Target, Endonuclease III: MRLIDIYEQLLEILGHQNWWPADTPFEVVVGALLTQQTRWSNVEQAISNLKERGLLEPENLAVVDTDSLEELIRCTGFYRQKARRLKNLAAYYSRNKYTLSDKPVDELRLELLGLEGVGDETADSIILYAINKPKFVIDAYTCRILDCLGLDGNYRVLQQRFESELEHDVDLFKEYHALIVEYGKQYCSRHKCEYCVLIKNGKTII

Starting minibinder: MTEEDRAQLADIEDYREQVDEEFQKLMAAARKVEAAGGGASEELEDELDNAEFMFKQAVDIHFESILKFQRRLLRRARRQ

In silico complex, binder last:
């Protein structure tokens, strides 16, 4: 029926997800970049490696030896590109550490998108999970679930649909995005559409 | 050869090396599962599944980088 009704169904089925597990906002930023084209278990290992070396500090990560960084994140794949991108991101974060929360969201987003390897999803994940500003994240599972519900659009169209229909609450956006991903992993990626509670008796809930 | 061409070719070679690396990890994981003869642990099966995923990602990105470079060359040739 409504996007909030889907949220309530997902929350009932899956419970609270408590995303994003991290000790600092910068750890969230690093994780958001590392998770590109890899699995979260690989990201967890890379984060652990970086913590052991004191590299989850933006000033330290920005200047670390690149070959050393590549080895610490190798398990996430694309490590030469990711190492370069992480150092750029760390330098940006270090320069803006005390002003990020004060920037208008649209300005912050444009700056993040200007960094190599930071696209819509990564930028919005940083804004939502690290900076704690309400920006809805659209990922592949969101697109797949909405397509099954008869809702098409590019990233911006789908994001605007959520942001126009939902209260702009950071905790709601975090939990909803996390629930969508978890549902997609358990049902959509495992081809369990016959058990789907969002499309019942051949009819969409929306 | 432009500076952009050199950067793209360097990335293509890096991605090719990553394909080789992920392929070796996949084959090593597959051999471990084969050696277990149907008794592979959950950890070993997860290693194989992750290696398959990472190999596919490496192949896809390498292929995409080649297509991107090809499109640049075709655009340049058509302007002549």
């Amino acid at each position: 029926m409504r996007l909030i009704d889907i949220y309530e169904q997902l929350l009932e089925i899956l419970g609270h997800q408590n995303w994003w597990p991290a000790d600092t906002p910068f750890e969230v930023v690093v994780g958001a970049l590392l998770t590109q084209q890899t699995r979260w278990s690989n990201v967890e290992q890379a984060i652990s490696n970086l913590k052991e070396r004191g590299l989850l500090e933006p000033e330290n990560l920005a200047v670390v030896d690149t070959d050393s960084l590549e080895e610490l994140i190798r398990c996430t794949g694309f490590y030469r590109q990711k190492a370069r991108r992480l150092k750029n991101l760390a330098a940006y974060y270090s320069r803006n550490k005390y002003t990020l929360s004060d920037k208008p969201v649209d300005e912050l987003r444009l700056e993040l998108l200007g960094l190599e390897g930071v696209g819509d999803e990564t930028a919005d994940s940083i804004i939502l999970y690290a900076i704690n500003k309400p920006k809805f994240v659209i990922d592949a599972y969101t697109c797949r679930i909405l397509d099954c519900l008869g809702l098409d659009g590019n990233y911006r169209v789908l994001q605007q649909r959520f942001e126009s229909e939902l209260e702009h609450d950071v905790d709601l956006f975090k939990e909803y995005h996390a629930l969508i991903v978890e549902y997609g992993k358990q049902y959509c990626s495992r081809h369990k559409c016959e058990y789907c509670v969002l499309i019942k008796n051949g009819k969409t809930i929306i | 050869m432009t500076e952009e061409d050199r950067a793209q070719l360097a990335d293509i070679e890096d991605y090719r090396e990553q394909v080789d690396e992920e392929f070796q990890k996949l084959m090593a994981a597959a051999r471990k599962v084969e050696a277990a003869g149907g008794g592979a642990s959950e950890e070993l099966e997860d290693e194989l599944d992750n290696a398959e995923f990472m190999f596919k990602q490496a192949v896809d990105i390498h292929f995409e980088s080649i297509l991107k470079f090809q499109r640049r060359l075709l655009r340049r040739a058509r302007r002549q």

All structures and outcomes here are computed predictions, and none has been tested in the laboratory.

## Step 1: D60K

Q: What happens when D60K reverses a charge on the binder's helix 2?

A: The mutation is predicted to be beneficial and enters the parent sequence, the best design so far. Neither aspartate nor lysine keeps a steady contact with the target, so the contacts do not explain the gain.

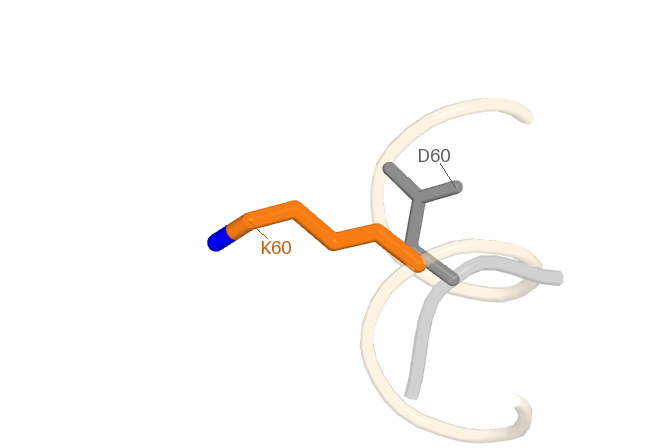
D60K, with the old side chain gray and the new one orange; target residues, blue in close-ups, are too distant to appear here. Only one of the repeated predictions is pictured each time, with dashes for its possible hydrogen bonds; some don't hold up in repeat predictions, and the text doesn't count them.

## Step 2: Y15N

Q: How does the binder respond to Y15N on helix 1?

A: Predicted affinity decreases, and Y15 stays. The tyrosine lies against target F78 and Q81, whereas the smaller asparagine only hydrogen-bonds to Q81. Binder N50 gains contact with target R39, but binder D11 and D14 lose their hydrogen bonds to target Q81, as does binder E21 to target Y79. The ring probably helps seat the helix.

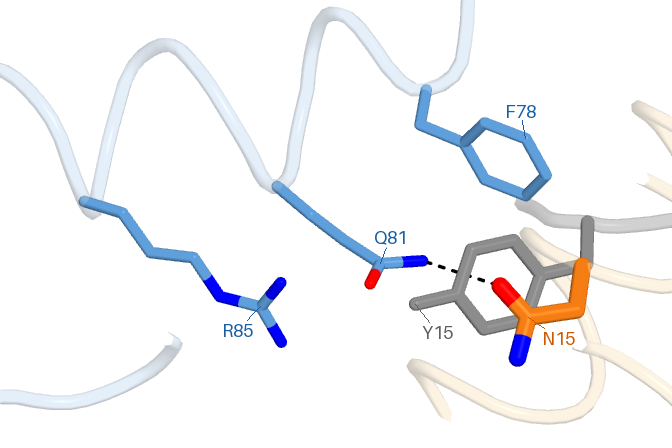
Y15N beside target F78, Q81 and R85.

## Step 3: E22Q and I61V

Q: What follows from combining E22Q on helix 1 with I61V on helix 2?

A: The modelled interface improves, and both mutations join the parent sequence. Valine, though smaller, rests against target Q37 and F78 as isoleucine does. Position 22 loses a negative charge but has no lasting target contact in either form. The contacts reveal no clear cause, and neither mutation can take the credit alone.

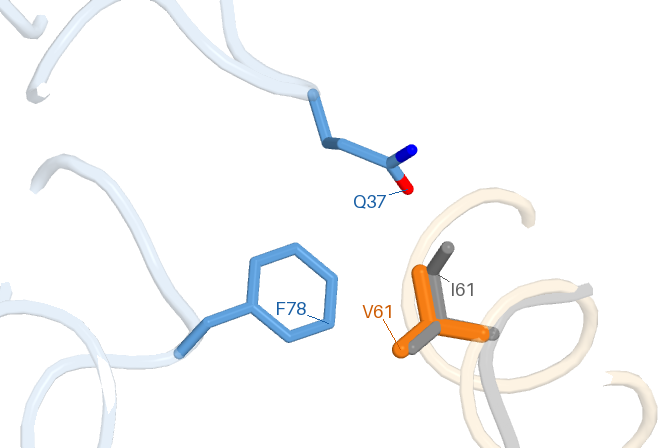
I61V with target Q37 and F78.

## Step 4: D11Y and M54F

Q: What is the effect of adding an aromatic ring to each helix with D11Y and M54F?

A: The modelled interaction gets much weaker, and the pair is dropped. In the parent, D11 hydrogen-bonds to target Q81 and forms a salt bridge with target R84, despite the nearby negative charge of target E116. Binder M54 leans on target T38. The variant cannot be placed reliably on the target; lost charge pairing, added bulk or both may be responsible.

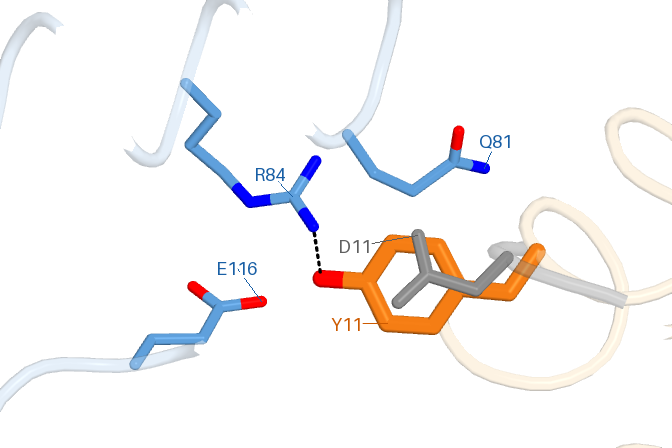
D11Y near target Q81, R84 and E116.

## Step 5: Q57Y

Q: How does the design fare with Q57Y on helix 2?

A: This mutation is expected to reduce affinity greatly, so Q57 remains. Both side chains sit against target Q37 and F78, leaving the loss unexplained by contacts alone. Possibly a rigid ring fits this spot less well than a slender, flexible glutamine.

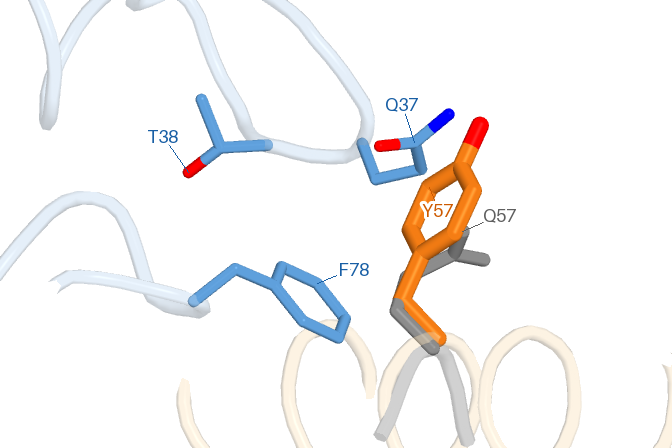
Q57Y alongside target Q37, T38 and F78.

## Step 6: D14Q and F53M

Q: What do D14Q on helix 1 and F53M on helix 2 do together?

A: They are predicted to be strongly deleterious, and neither is kept. Binder D14 lies along target R80, forms a salt bridge with it and hydrogen-bonds to target Q81, while binder F53 covers target T38 and R39. The variant has no dependable binding geometry. It gives up both a charge and a flat aromatic surface, and either loss could matter.

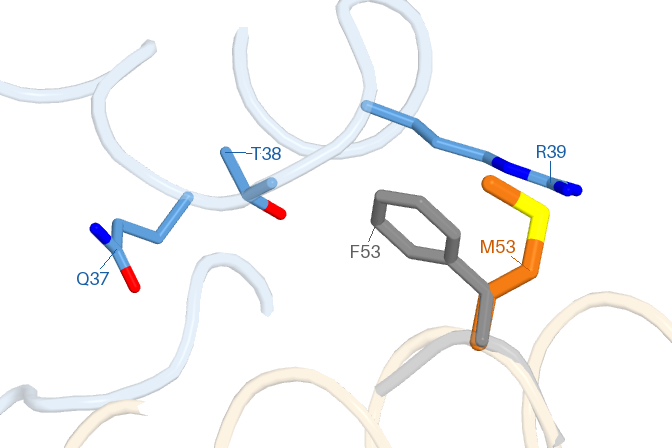
F53M, with the variant overlaid on the parent's pose, near target Q37, T38 and R39.

## Step 7: Y15E and E21D

Q: Where does predicted affinity go when helix 1 receives Y15E and E21D?

A: It decreases sharply, leaving the parent sequence unchanged. E15 still touches target F78 and hydrogen-bonds to target Q81, but no longer nestles against the latter. Binder E21 forms a salt bridge with target R74 and both touches and hydrogen-bonds to target Y79; D21 does none of this, presumably because it is too short. Binder D11, D14 and Q18 also lose their hydrogen bonds to target Q81.

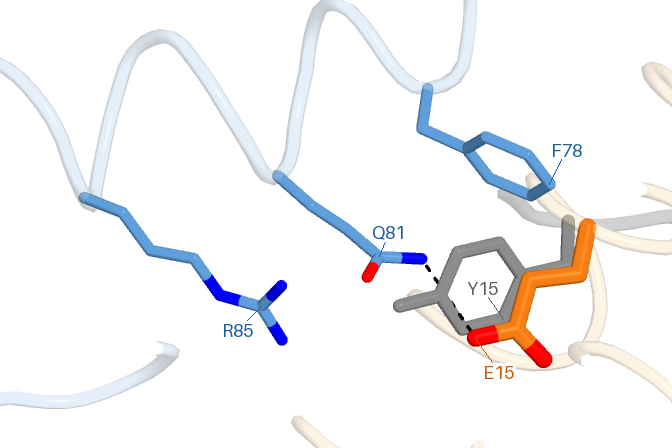
Y15E next to target F78, Q81 and R85.

## Step 8: Q18N

Q: What comes of shortening an amide side chain on helix 1 with Q18N?

A: The modelled interface deteriorates, and the mutation is discarded. Q18 fits against target F78 and Y79, hydrogen-bonding to the F78 backbone and to target Q81. Asparagine merely grazes F78, and binder E21 loses its hydrogen bond to Y79. With one methylene fewer, the amide apparently cannot reach the same partners.

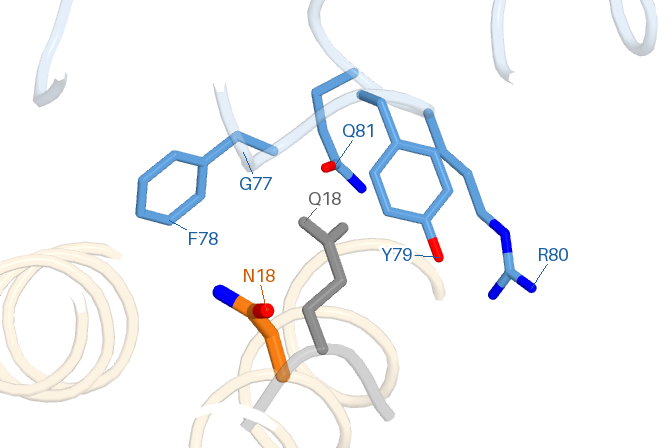
Q18N facing the target stretch from G77 to Q81.

## Step 9: E21R and M54F

Q: What is predicted for E21R on helix 1 together with M54F on helix 2?

A: The pair is expected to reduce affinity substantially and is set aside. R21 only brushes target Y79 and loses the glutamate's salt bridge to target R74, whose charge it now shares. F54 contacts target T38 as methionine does, while binder N50 switches its hydrogen bond from target N42 to R39. The charge reversal is a plausible cause, but M54F may contribute.

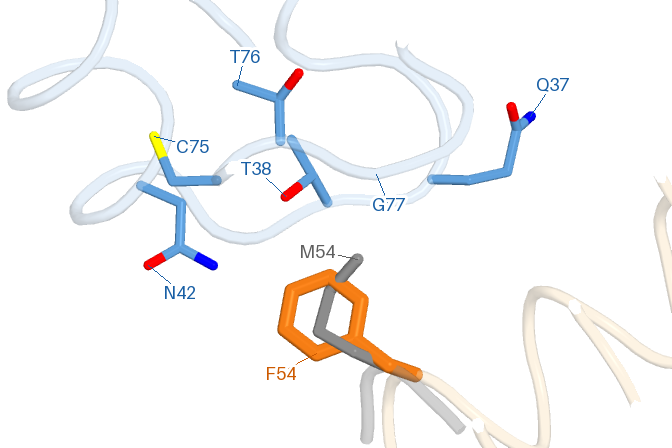
M54F among target Q37, T38, N42, C75, T76 and G77.

## Step 10: A58L

Q: How does a larger hydrophobic side chain on helix 2, A58L, affect the design?

A: It is predicted to be neutral, and the parent sequence keeps A58. Alanine scarcely reaches target F78, whereas leucine settles against it. There seems to be room here, but filling it brings no clear benefit.

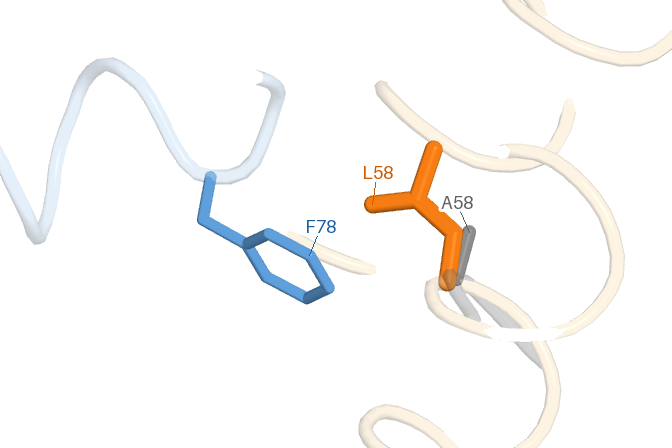
A58L beside target F78.

## Step 11: Q18D and D49K

Q: What results from Q18D on helix 1 combined with D49K on helix 2?

A: Predicted affinity increases, and both mutations enter the parent sequence. D18 trades the glutamine's contacts with target F78, Y79 and Q81 for a salt bridge to target R80, which the similarly sized but neutral asparagine of step 8 cannot form.

K49 gives up a salt bridge to target R39 and sits near the like charge of target R190. However, binder D46 now pairs with R39, and binder N50 rests against it. Binder E21 loses its hydrogen bond to target Y79. The new pairings may outweigh these costs, though the effects of the two mutations cannot be separated.

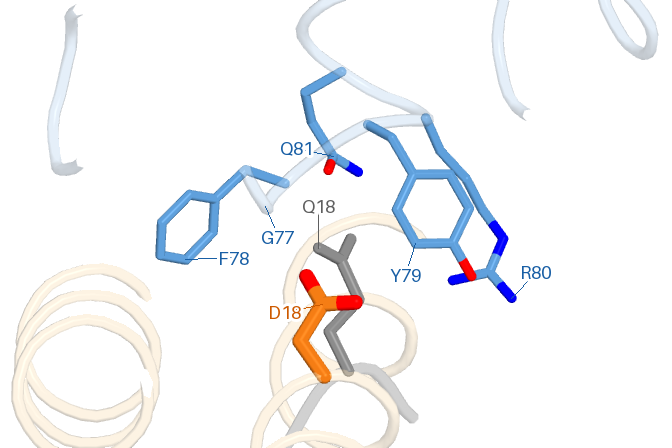
Q18D with target G77, F78, Y79, R80 and Q81.

## Step 12: K49D and F53H

Q: What happens on helix 2 when the reversion K49D accompanies F53H?

A: The modelled interaction gets far weaker, so neither is adopted. D49 regains its salt bridge to target R39, but binder D46 loses its own, and binder D18 parts from target R80. H53 keeps the phenylalanine's contact with R39 but not with target T38. Since earlier parents tolerate D49, suspicion falls on the smaller, more polar histidine, although it is not tested alone.

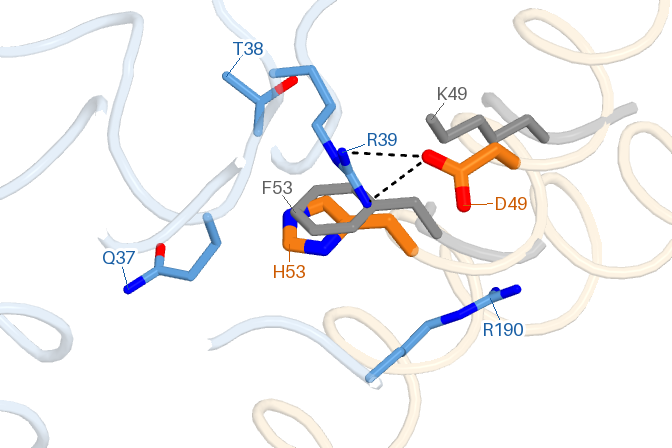
F53H and K49D with target Q37, T38, R39 and R190.

## Step 13: Y15K and E21L

Q: How do Y15K and E21L, both on helix 1, change the picture?

A: They are predicted to be highly deleterious, and the parent sequence stands. The mutations remove the ring that lies on target F78 and Q81 and the carboxylate that pairs with target R74. The variant's placement is too uncertain to assign new contacts, but a lysine may be unwelcome on this arginine-rich surface.

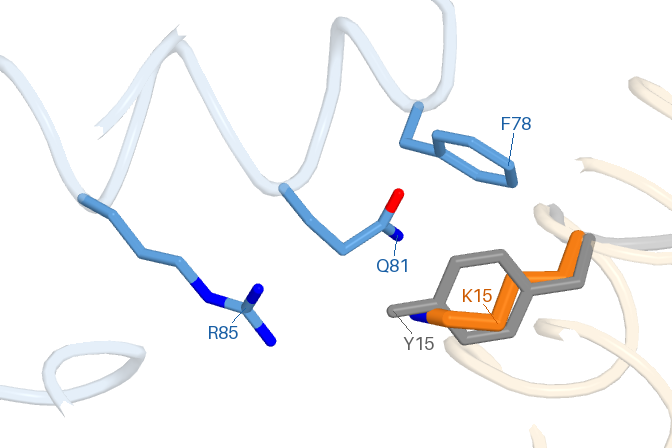
Y15K, superimposed on the parent's pose, beside target F78, Q81 and R85.

## Step 14: D11Q and F53S

Q: What is the outcome of D11Q on helix 1 plus F53S on helix 2?

A: Predicted affinity decreases steeply, and both are rejected. No trustworthy arrangement of the complex emerges. Glutamine lacks the charge for D11's salt bridge to target R84, and serine is probably too small to replace F53 across target T38 and R39.

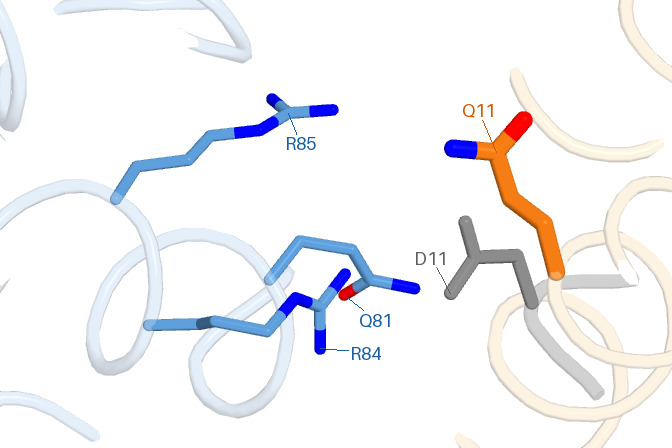
D11Q near target Q81, R84 and R85.

## Step 15: D18N and V61A

Q: How does the binder take D18N on helix 1 and V61A on helix 2?

A: The modelled interface deteriorates severely, so D18 and V61 stay. Asparagine removes the charge that pairs with target R80, and alanine offers less surface than valine to target Q37 and F78. Either could explain the result, as the variant's position on the target is unresolved.

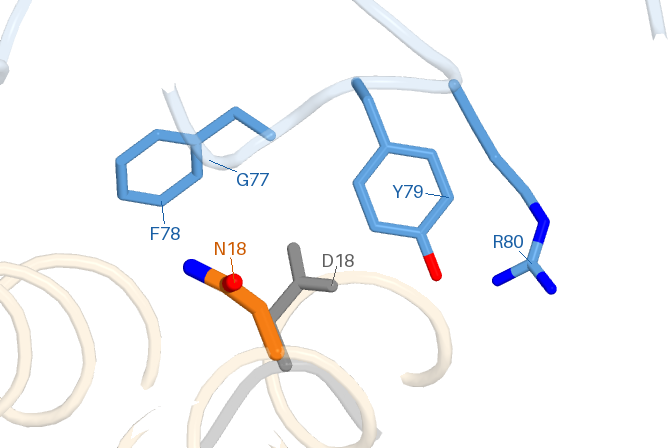
D18N alongside target G77, F78, Y79 and R80.

## Step 16: D11Y and D18T

Q: What do D11Y and D18T bring to helix 1?

A: They are expected to reduce affinity by a wide margin and are not carried forward. The parent's aspartates form salt bridges with target R84 and R80, respectively. The variant yields no reliable docking, plausibly because hydroxyl groups are poor substitutes for carboxylates opposite these arginines.

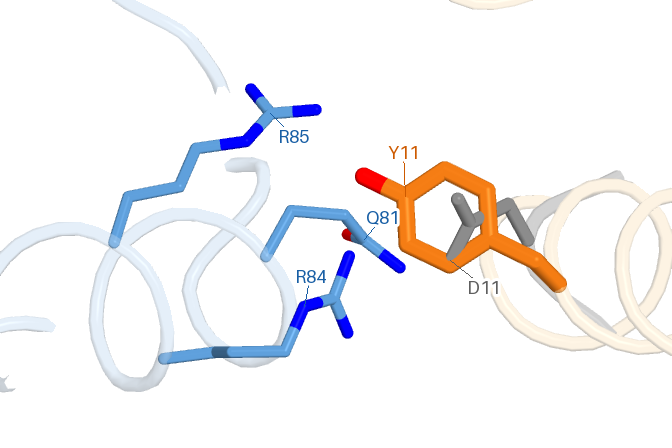
D11Y, laid over the parent's pose, with target Q81, R84 and R85.

## Step 17: D46W and V61W

Q: What happens when D46W and V61W put tryptophans on helix 2?

A: The modelled interaction gets much weaker, and the parent sequence is retained. D46W removes the acid that pairs with target R39, while V61W puts a very large ring where valine meets target Q37 and F78. Lost attraction and crowding are both possible, but the modelled complex is too uncertain to show either.

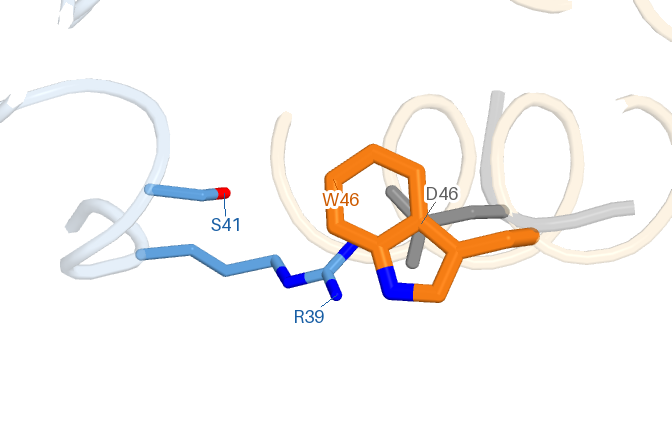
D46W, mapped onto the parent's pose, near target R39 and S41.

## The resulting design

The best design overall comes from step 11: MTEEDRAQLADIEDYREDVDEQFQKLMAAARKVEAAGGGASEELEDELKNAEFMFKQAVKVHFESILKFQRRLLRRARRQ

It carries Q18D, E22Q, D49K, D60K and I61V. Its interface is modelled with confidence, and its predicted affinity is far higher than that of the starting minibinder.

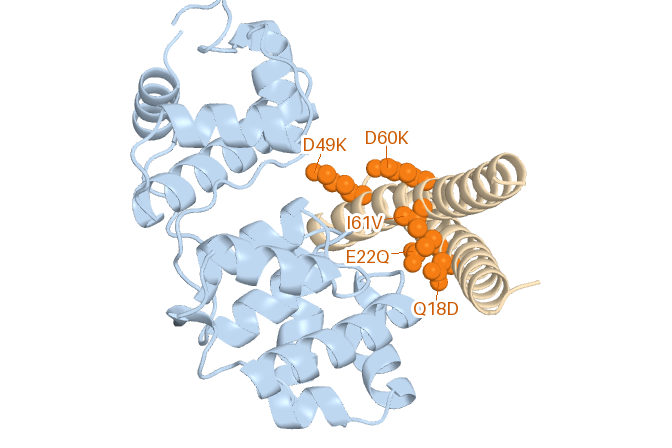
The whole final complex, with the target pale blue, the binder pale orange and the side chains that differ from the start as orange spheres.

## What this target wants

The predictions favor acidic side chains facing the target's arginines. On binder helix 1, D11 pairs with target R84; D14, E17 and D18 with target R80; and E21 with target R74, where glutamate's length appears useful. On helix 2, D46 pairs with target R39. Hydrogen bonds from binder D11 and D14 to target Q81, and from binder N50 to target N42, add to this network.

They also favor close-fitting side chains over the target's loops: aromatic Y15 at target F78 and nearby Q81, aromatic F53 at target T38 and R39, flexible M54 at T38, and slender Q57 and compact V61 at target Q37 and F78. Lysine is preferred to aspartate at binder position 60, without an evident contact to explain it.

Single mutations argue against asparagine at binder positions 15 and 18 and tyrosine at 57, while leucine at 58 offers no clear gain. With less certainty about individual causes, paired mutations argue against removing the acids at 11, 14, 18, 21 and 46, replacing F53, putting a ring at 54, or making 61 very small or very large.